A proline in the loop just beyond a β-strand marks this site on the target, a redoxin superfamily protein from Halieaceae. An 80-residue minibinder lies against it, pairing one of its own strands with the target's. All structures and binding effects here come from computation, not measurement.

Target sequence: MNKALAALLMVLMASCSAPETPQQGNTVTALNKSEYAGRWVVINYWAKWCKPCIKEIPELNALDQKYKQVAVLGVNYDGNEHDELQTQIIALEIEFPTLLEDPSSALGISLPSVLPTTLILNPDGNLVATLVGPQTLESLALATGQIGMPATESTSGDALDREPQSHQP

Starting binder, the first running best: DLESKKQALLKLLKYLRENDETVSFVIFDDKNGETFVTLISPDGRPVVEMTKEELKELLGQEDFEEYPEQTAELHEFVNQ

Structure prediction before any mutation:
Amino acid sequence: MNKALAALLMVLMASCSAPETPQQGNTVTALNKSEYAGRWVVINYWAKWCKPCIKEIPELNALDQKYKQVAVLGVNYDGNEHDELQTQIIALEIEFPTLLEDPSSALGISLPSVLPTTLILNPDGNLVATLVGPQTLESLALATGQIGMPATESTSGDALDREPQSHQP
Amino acid sequence: DLESKKQALLKLLKYLRENDETVSFVIFDDKNGETFVTLISPDGRPVVEMTKEELKELLGQEDFEEYPEQTAELHEFVNQ
Repeated sequence: MNKALAALLMVLMASCSAPETPQQGNTVTALNKSEYAGRWVVINYWAKWCKPCIKEIPELNALDQKYKQVAVLGVNYDGNEHDELQTQIIALEIEFPTLLEDPSSALGISLPSVLPTTLILNPDGNLVATLVGPQTLESLALATGQIGMPATESTSGDALDREPQSHQP
Repeated sequence: DLESKKQALLKLLKYLRENDETVSFVIFDDKNGETFVTLISPDGRPVVEMTKEELKELLGQEDFEEYPEQTAELHEFVNQ
């Protein structure tokens, strides 16, 4: 009886209370480009009602974890009510930081009108691409130069057989 | 050419509809300031690249009317 009670207590203490695995994204007041000098910055606009945004969050978490030269930041499209924002970050399992201030004006662009929208800043802090729609770890890694395009790509169409251009427009 | 780009886009849209997938694309400007779009398959591969004007021209064709859900964001982009 007493040993069973002690084992129950150890199971409770080892029950892996909520903090054992979940990583919650922090909040950051504003984009500070100097903090990310030398790194690619991926800024993802999301909303709780945006199903494709929700679908891509695991890919963004994986990008942020896998590549040291990439930093992922989120922006809640609907705005930042403190309690609601934290509830949404937890519910959506966002592990990367969320910017409290919308960086679009500081980047010289309009607020995106379509979600998800993902902005790619190069290591110099310049906006070099805008990704619309859900992305994958592979598409994000390509857009941030973390992997190279395959030298050959097998397709059925002639226009589709060429190697995608990385920055040779 | 444009016809080849059209067929690639239609093939992608058919795939997206059949699999209940959302369109993804990359917008970038070249060094001359021309706006390009690259359509991305659900597995993250580039499918077809065209100018914003080429995309707008294609989306105006009747062939694309059967993909209203898959082209909604593309229509919004080209009309900005």

## Mutant 1: I40L

Ile40, in the binder's second strand, has no steady target contact. Does I40L leave predicted binding unchanged?

No, predicted binding rises sharply, and the edit is kept. Leu40 only grazes target Gln135 and Ser139, but binder Asp43 gains a backbone hydrogen bond to target Thr136. Leucine's different branching may help the neighbouring loop settle.

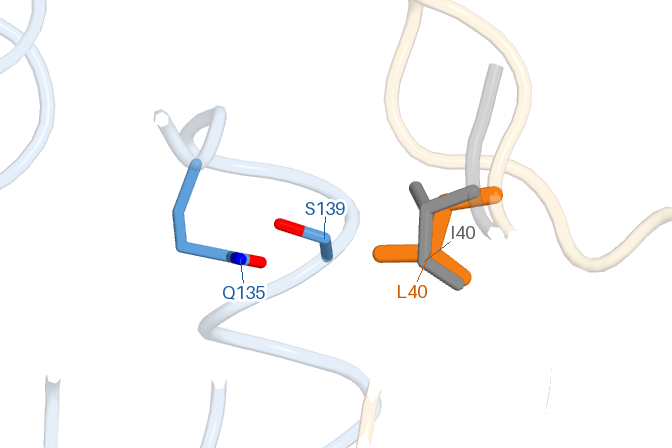
I40L beside target Gln135 and Ser139, with the old side chain gray, the new one orange and target residues blue. Here and below, any dashes link polar atoms that lie close in one sampled model; only those that persist from model to model count as bonds in the text.

## Mutant 2: D43K

Binder loop residue Asp43 makes that backbone bond to target Thr136. Does D43K enhance modelled binding?

Yes, modelled binding improves, and the edit carries forward. Lys43 keeps the bond as the pose shifts. A positive charge may be more welcome near target Glu138, though Lys43 forms no salt bridge.

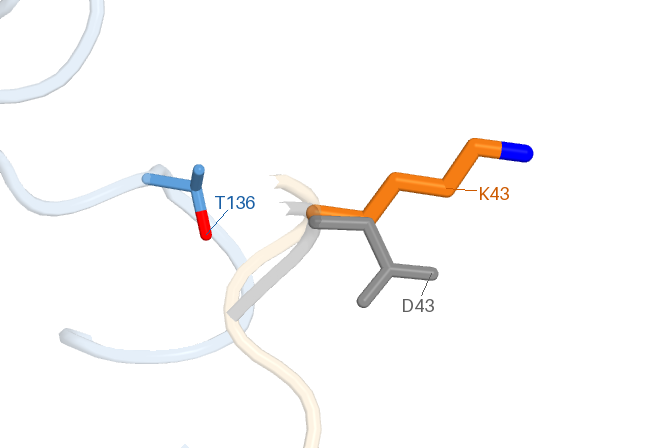
D43K with target Thr136.

## Mutant 3: T22D

Thr22, in a binder loop, rests against target Pro134. How does T22D stack up against the running best?

It comes out ahead in predicted binding and becomes the running best. In a shifted pose, Asp22 still meets the proline and adds a salt bridge to target Lys55, the likely source of the gain.

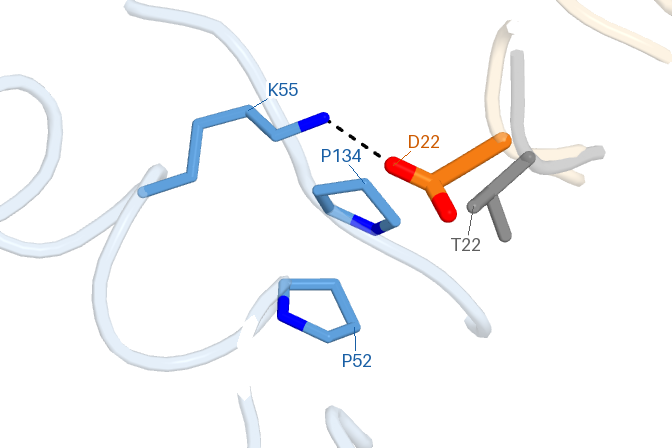
T22D with target Pro52, Lys55 and Pro134, the old binder laid onto the new pose.

## Mutant 4: K11R, F25Y, F28Y

Lys11, in the binder's first helix, grazes target Leu160. In its first strand, Phe25 lies against target Val132 and shares a backbone hydrogen bond with it, while Phe28 brushes target Val128 and Ala129. What's the verdict on K11R, F25Y and F28Y together?

Neutral: predicted binding is about the same, so the running best stands. The pose shifts, Arg11 has no steady contact, Tyr25 preserves both interactions, and Tyr28 meets target His167. Tyrosine's similar ring seems tolerated, although opposing effects could cancel.

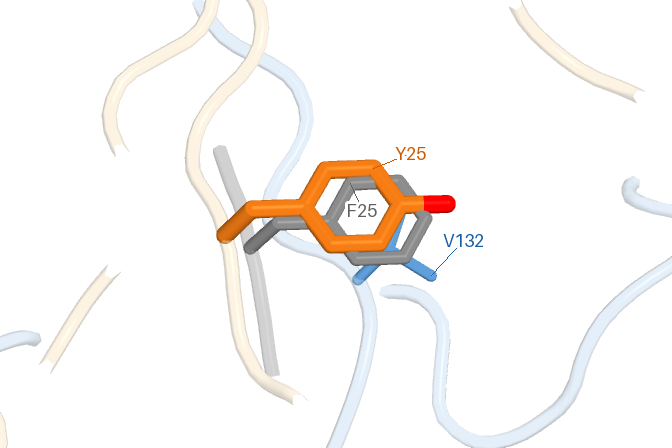
F25Y with target Val132.

## Mutant 5: V23L

Binder loop residue Val23 lightly touches target Val132, Gly133 and Pro134. What does V23L do to the interaction?

Nothing notable; the modelled interaction holds, and Val23 stays. Leu23 makes the same faint contacts, suggesting that its extra carbon adds little. The shifted pose loses binder Asp22's salt bridge without evident cost.

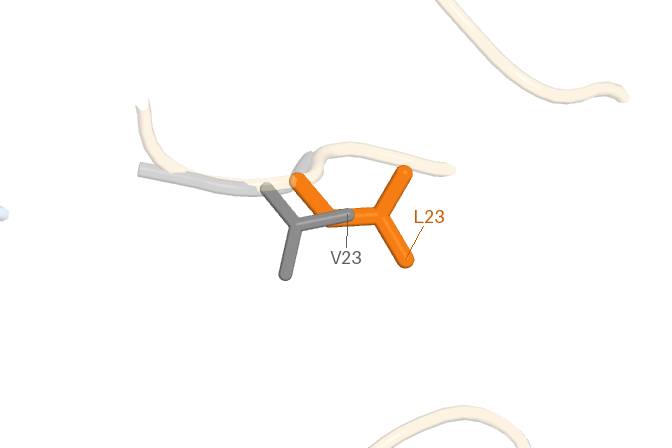
V23L, with no target residue close enough to draw.

## Mutant 6: F25L

Phe25, in the binder's first strand, meets target Val132 through packing and a backbone hydrogen bond. Would F25L compromise the binder's hold?

Yes, the predicted hold is far weaker, and the edit is dropped. Leu25 retains both interactions, but the pose shifts and binder Ser24 loses its packing against target Gly133. Since tyrosine appears tolerated here, a broad aromatic ring may help seat the strand.

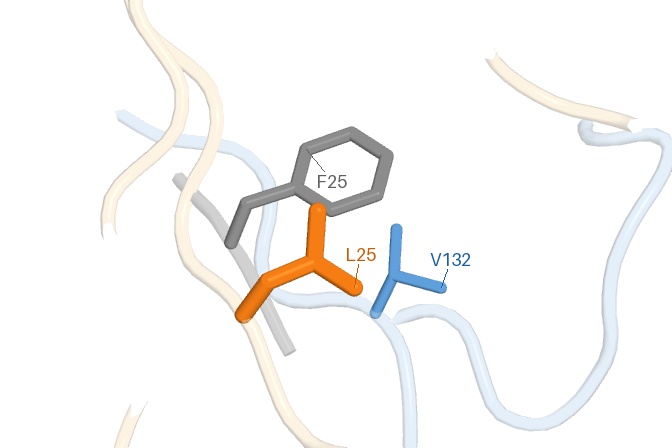
F25L with target Val132.

## Mutant 7: V23M, G44D, P46L

In the binder's loops, Val23 skims target Val132 through Pro134, Gly44 brushes target Thr136, Ser139 and Leu142, and Pro46 rests on target Met149. Do V23M, G44D and P46L leave predicted binding unchanged?

No, predicted binding falls steeply, and none is kept. No reliable bound arrangement emerges, so contacts cannot explain the loss. Replacing flexible glycine and rigid proline could distort their loop, but no single edit can be blamed.

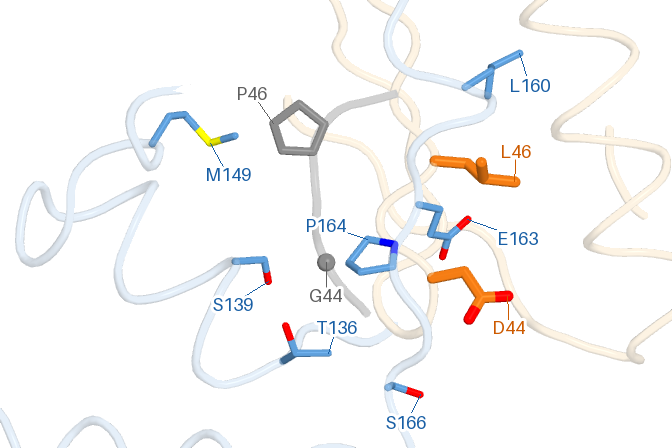
P46L and G44D laid onto the earlier design's pose, with target residues including Thr136, Ser139 and Met149.

## Mutant 8: R45Y

Binder loop residue Arg45 forms a salt bridge with Glu138 on a target helix. Does R45Y enhance computed binding?

No, it greatly reduces computed binding, so Arg45 stays. Tyr45 leans on target Pro150, and binder Ile27 gains packing against target Thr130. These contacts apparently cannot replace the lost charge pair.

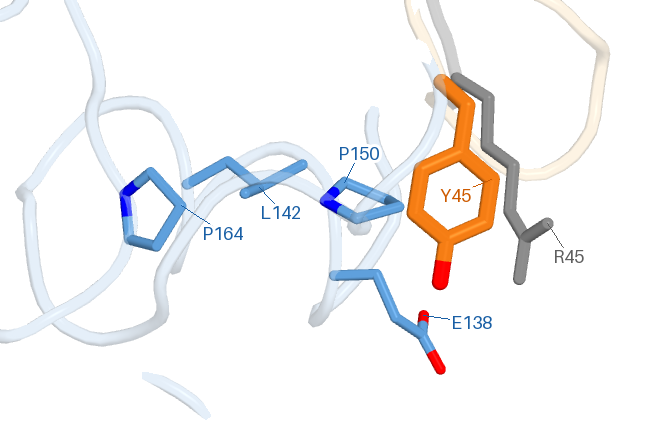
R45Y with target Glu138, Leu142, Pro150 and Pro164.

## Mutant 9: D29K, E49T, E73S

Asp29 and Glu49, in the binder's first and third strands, lack steady target contacts; Glu73, in its third helix, lies against target Val114. How does the D29K, E49T, E73S mutant compare with the running best?

It is ahead on predicted binding, and all three edits carry forward. The pose shifts: Lys29 has no steady partner, Thr49 grazes target Glu163, and Ser73 still meets target Val114. Shedding negative charge may suit the target's acidic tail, but the edits' contributions cannot be separated.

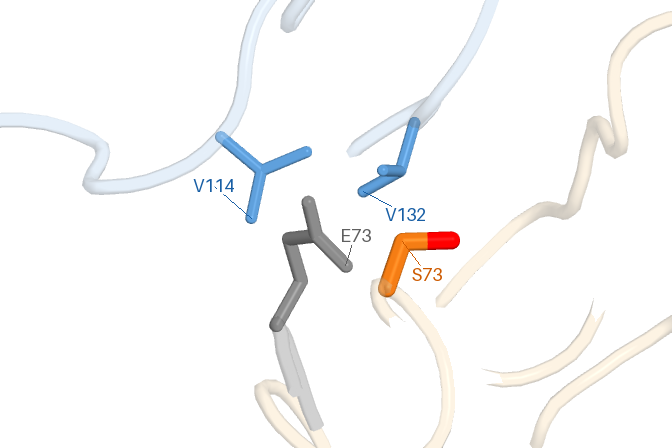
E73S with target Val114 and Val132.

## Mutant 10: D30T

Asp30, in the binder's first strand, makes no lasting target contact. What's the verdict on D30T?

Unfavourable, with weaker predicted binding, so Asp30 remains. The pose shifts, but Thr30 also lacks a steady partner, leaving the loss unexplained by contacts.

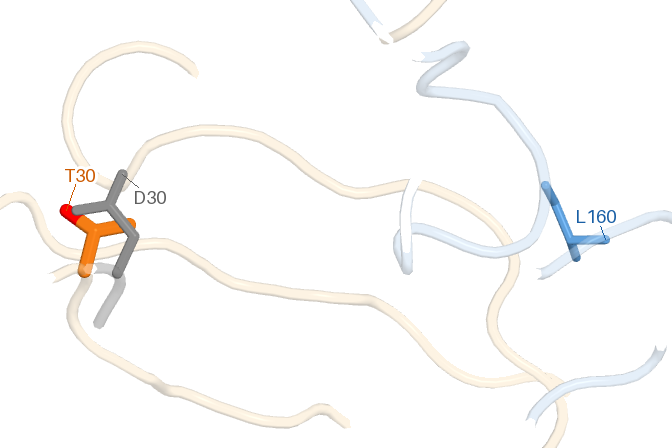
D30T with target Leu160.

## Mutant 11: F28W

Phe28, in the same strand, brushes target Val128 and Ala129. What does F28W do to the interaction?

The computed interaction hardly changes, and the edit is set aside. In a shifted pose, Trp28 reaches target Ala159 and binder Val26 meets target Leu160. This tail is probably flexible, so packing there may earn little.

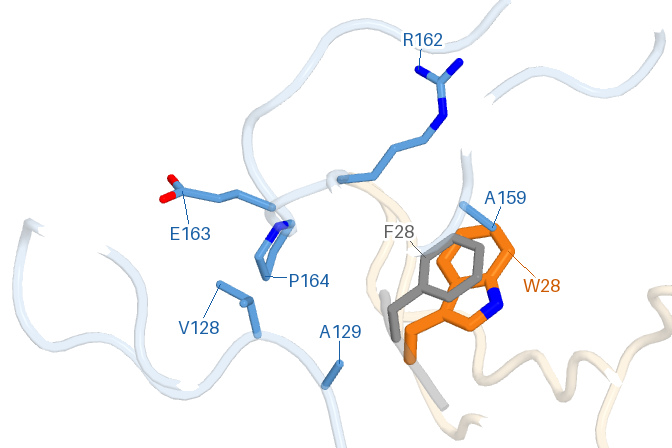
F28W with target residues including Val128, Ala129 and Ala159.

## Mutant 12: F36Q

Phe36, in the binder's second strand, has no consistent target partner. Would F36Q compromise the hold?

Unlikely; the modelled hold stays about the same, and the running best stands. Gln36 finds no partner either, despite a pose shift, which may explain why a polar replacement matters little.

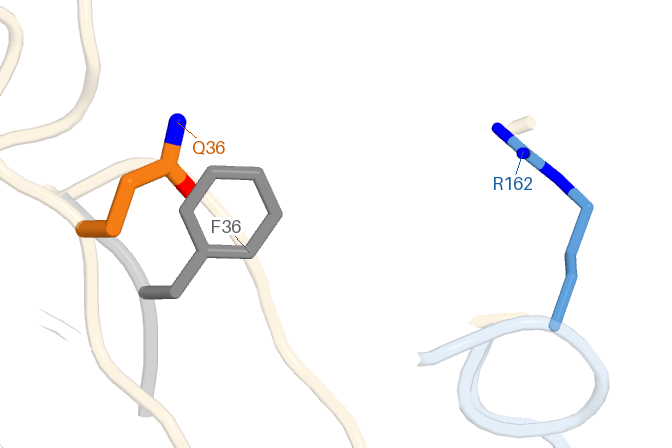
F36Q with target Arg162.

## Mutant 13: T38R

Thr38, also in the binder's second strand, lacks steady target contact. Does T38R leave predicted binding unchanged?

Yes, predicted binding is essentially unchanged, and Thr38 stays. The pose moves, but Arg38 forms no lasting contact, so its charge probably goes unused.

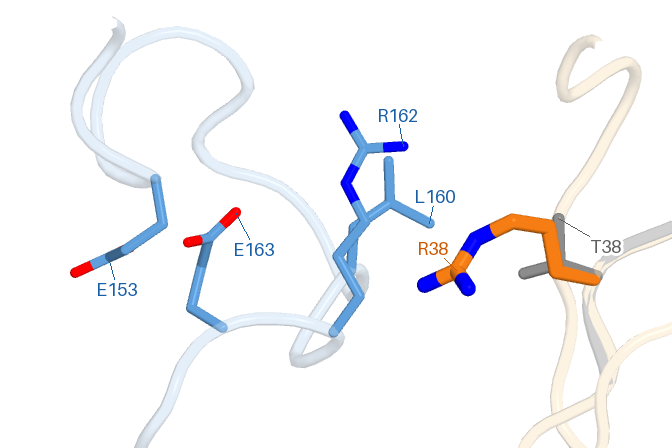
T38R with target Glu153, Leu160, Arg162 and Glu163.

## Mutant 14: D22A, S24N, V47Y

Binder loop residue Asp22 touches target Pro52 and Pro134 and pairs with target Lys55. Ser24, in the binder's first strand, sits against target Gly133 and hydrogen-bonds to Pro134's backbone. Val47, in the binder's third strand, has no steady contact. Do D22A, S24N and V47Y enhance modelled binding?

No, modelled binding is much weaker, and all three are dropped. Ala22 keeps only target Pro134, while Asn24 retains serine's contacts and adds packing on that proline. Binder Tyr47 and Lys11 meet target Leu160 in the shifted pose. Losing the salt bridge and binder Lys43's backbone bond may contribute, though no edit is tested alone.

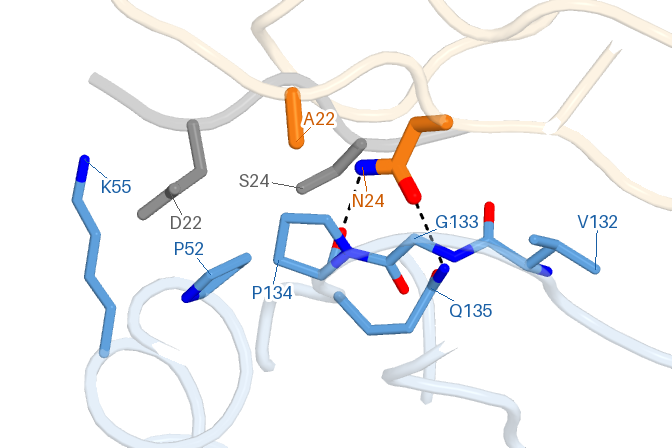
S24N and D22A with target residues including Lys55, Gly133 and Pro134.

## Mutant 15: K31E

Binder loop residue Lys31 has no stable target contact. How does K31E stack up against the running best?

It is roughly level in predicted binding and is not kept. The pose shifts, but Glu31 also lacks a partner, suggesting that charge matters little here.

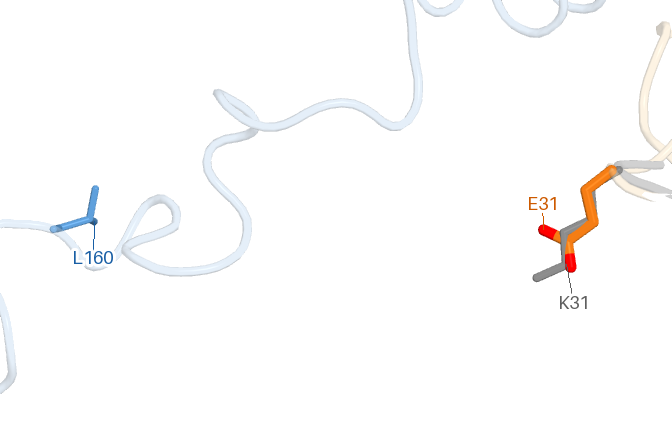
K31E with target Leu160.

## What this target wants

The best design overall is mutant 9, combining T22D, D29K, I40L, D43K, E49T and E73S. It is predicted to bind far better than the start, with a confidently modelled interface.

Final binder: DLESKKQALLKLLKYLRENDEDVSFVIFKDKNGETFVTLLSPKGRPVVTMTKEELKELLGQEDFEEYPEQTASLHEFVNQ

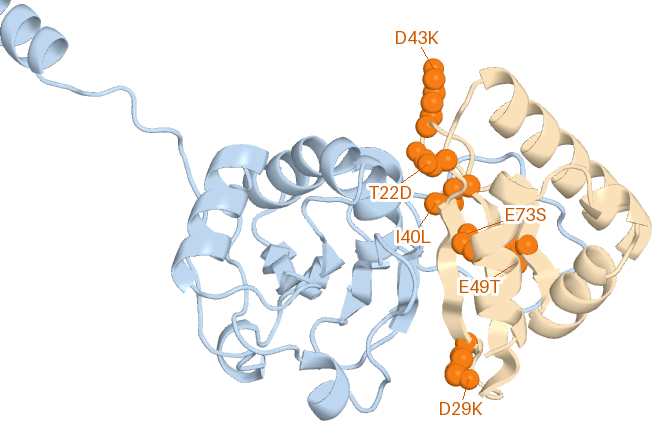
The final complex, with the target pale blue, the binder pale orange and side chains that differ from the start as orange spheres.

The predictions favour a paired strand at the centre, with binder Phe25 and Ile27 making backbone hydrogen bonds to target Val132 and Thr130, and binder Val26 against target Leu131. Position 25 appears to need an aromatic ring, while binder Ser24 fits against target Gly133 and Pro134.

On either side, they favour complementary charges: binder Glu21 and Asp22 facing target Lys55, and binder Arg45 facing target Glu138. Leucine at binder position 40 and lysine at 43 are preferred, perhaps for indirect reasons. Binder Pro46 on target Met149, and binder Ser73 and Glu76 at the target's Ser113–Val114 loop, complete the interface.

The predictions argue against leucine at binder position 25, tyrosine at 45 and threonine at 30, and against the combined edits at 23, 44 and 46 or at 22, 24 and 47. Extra aromatic packing against the target's tail brings no predicted gain in any mutant that has it.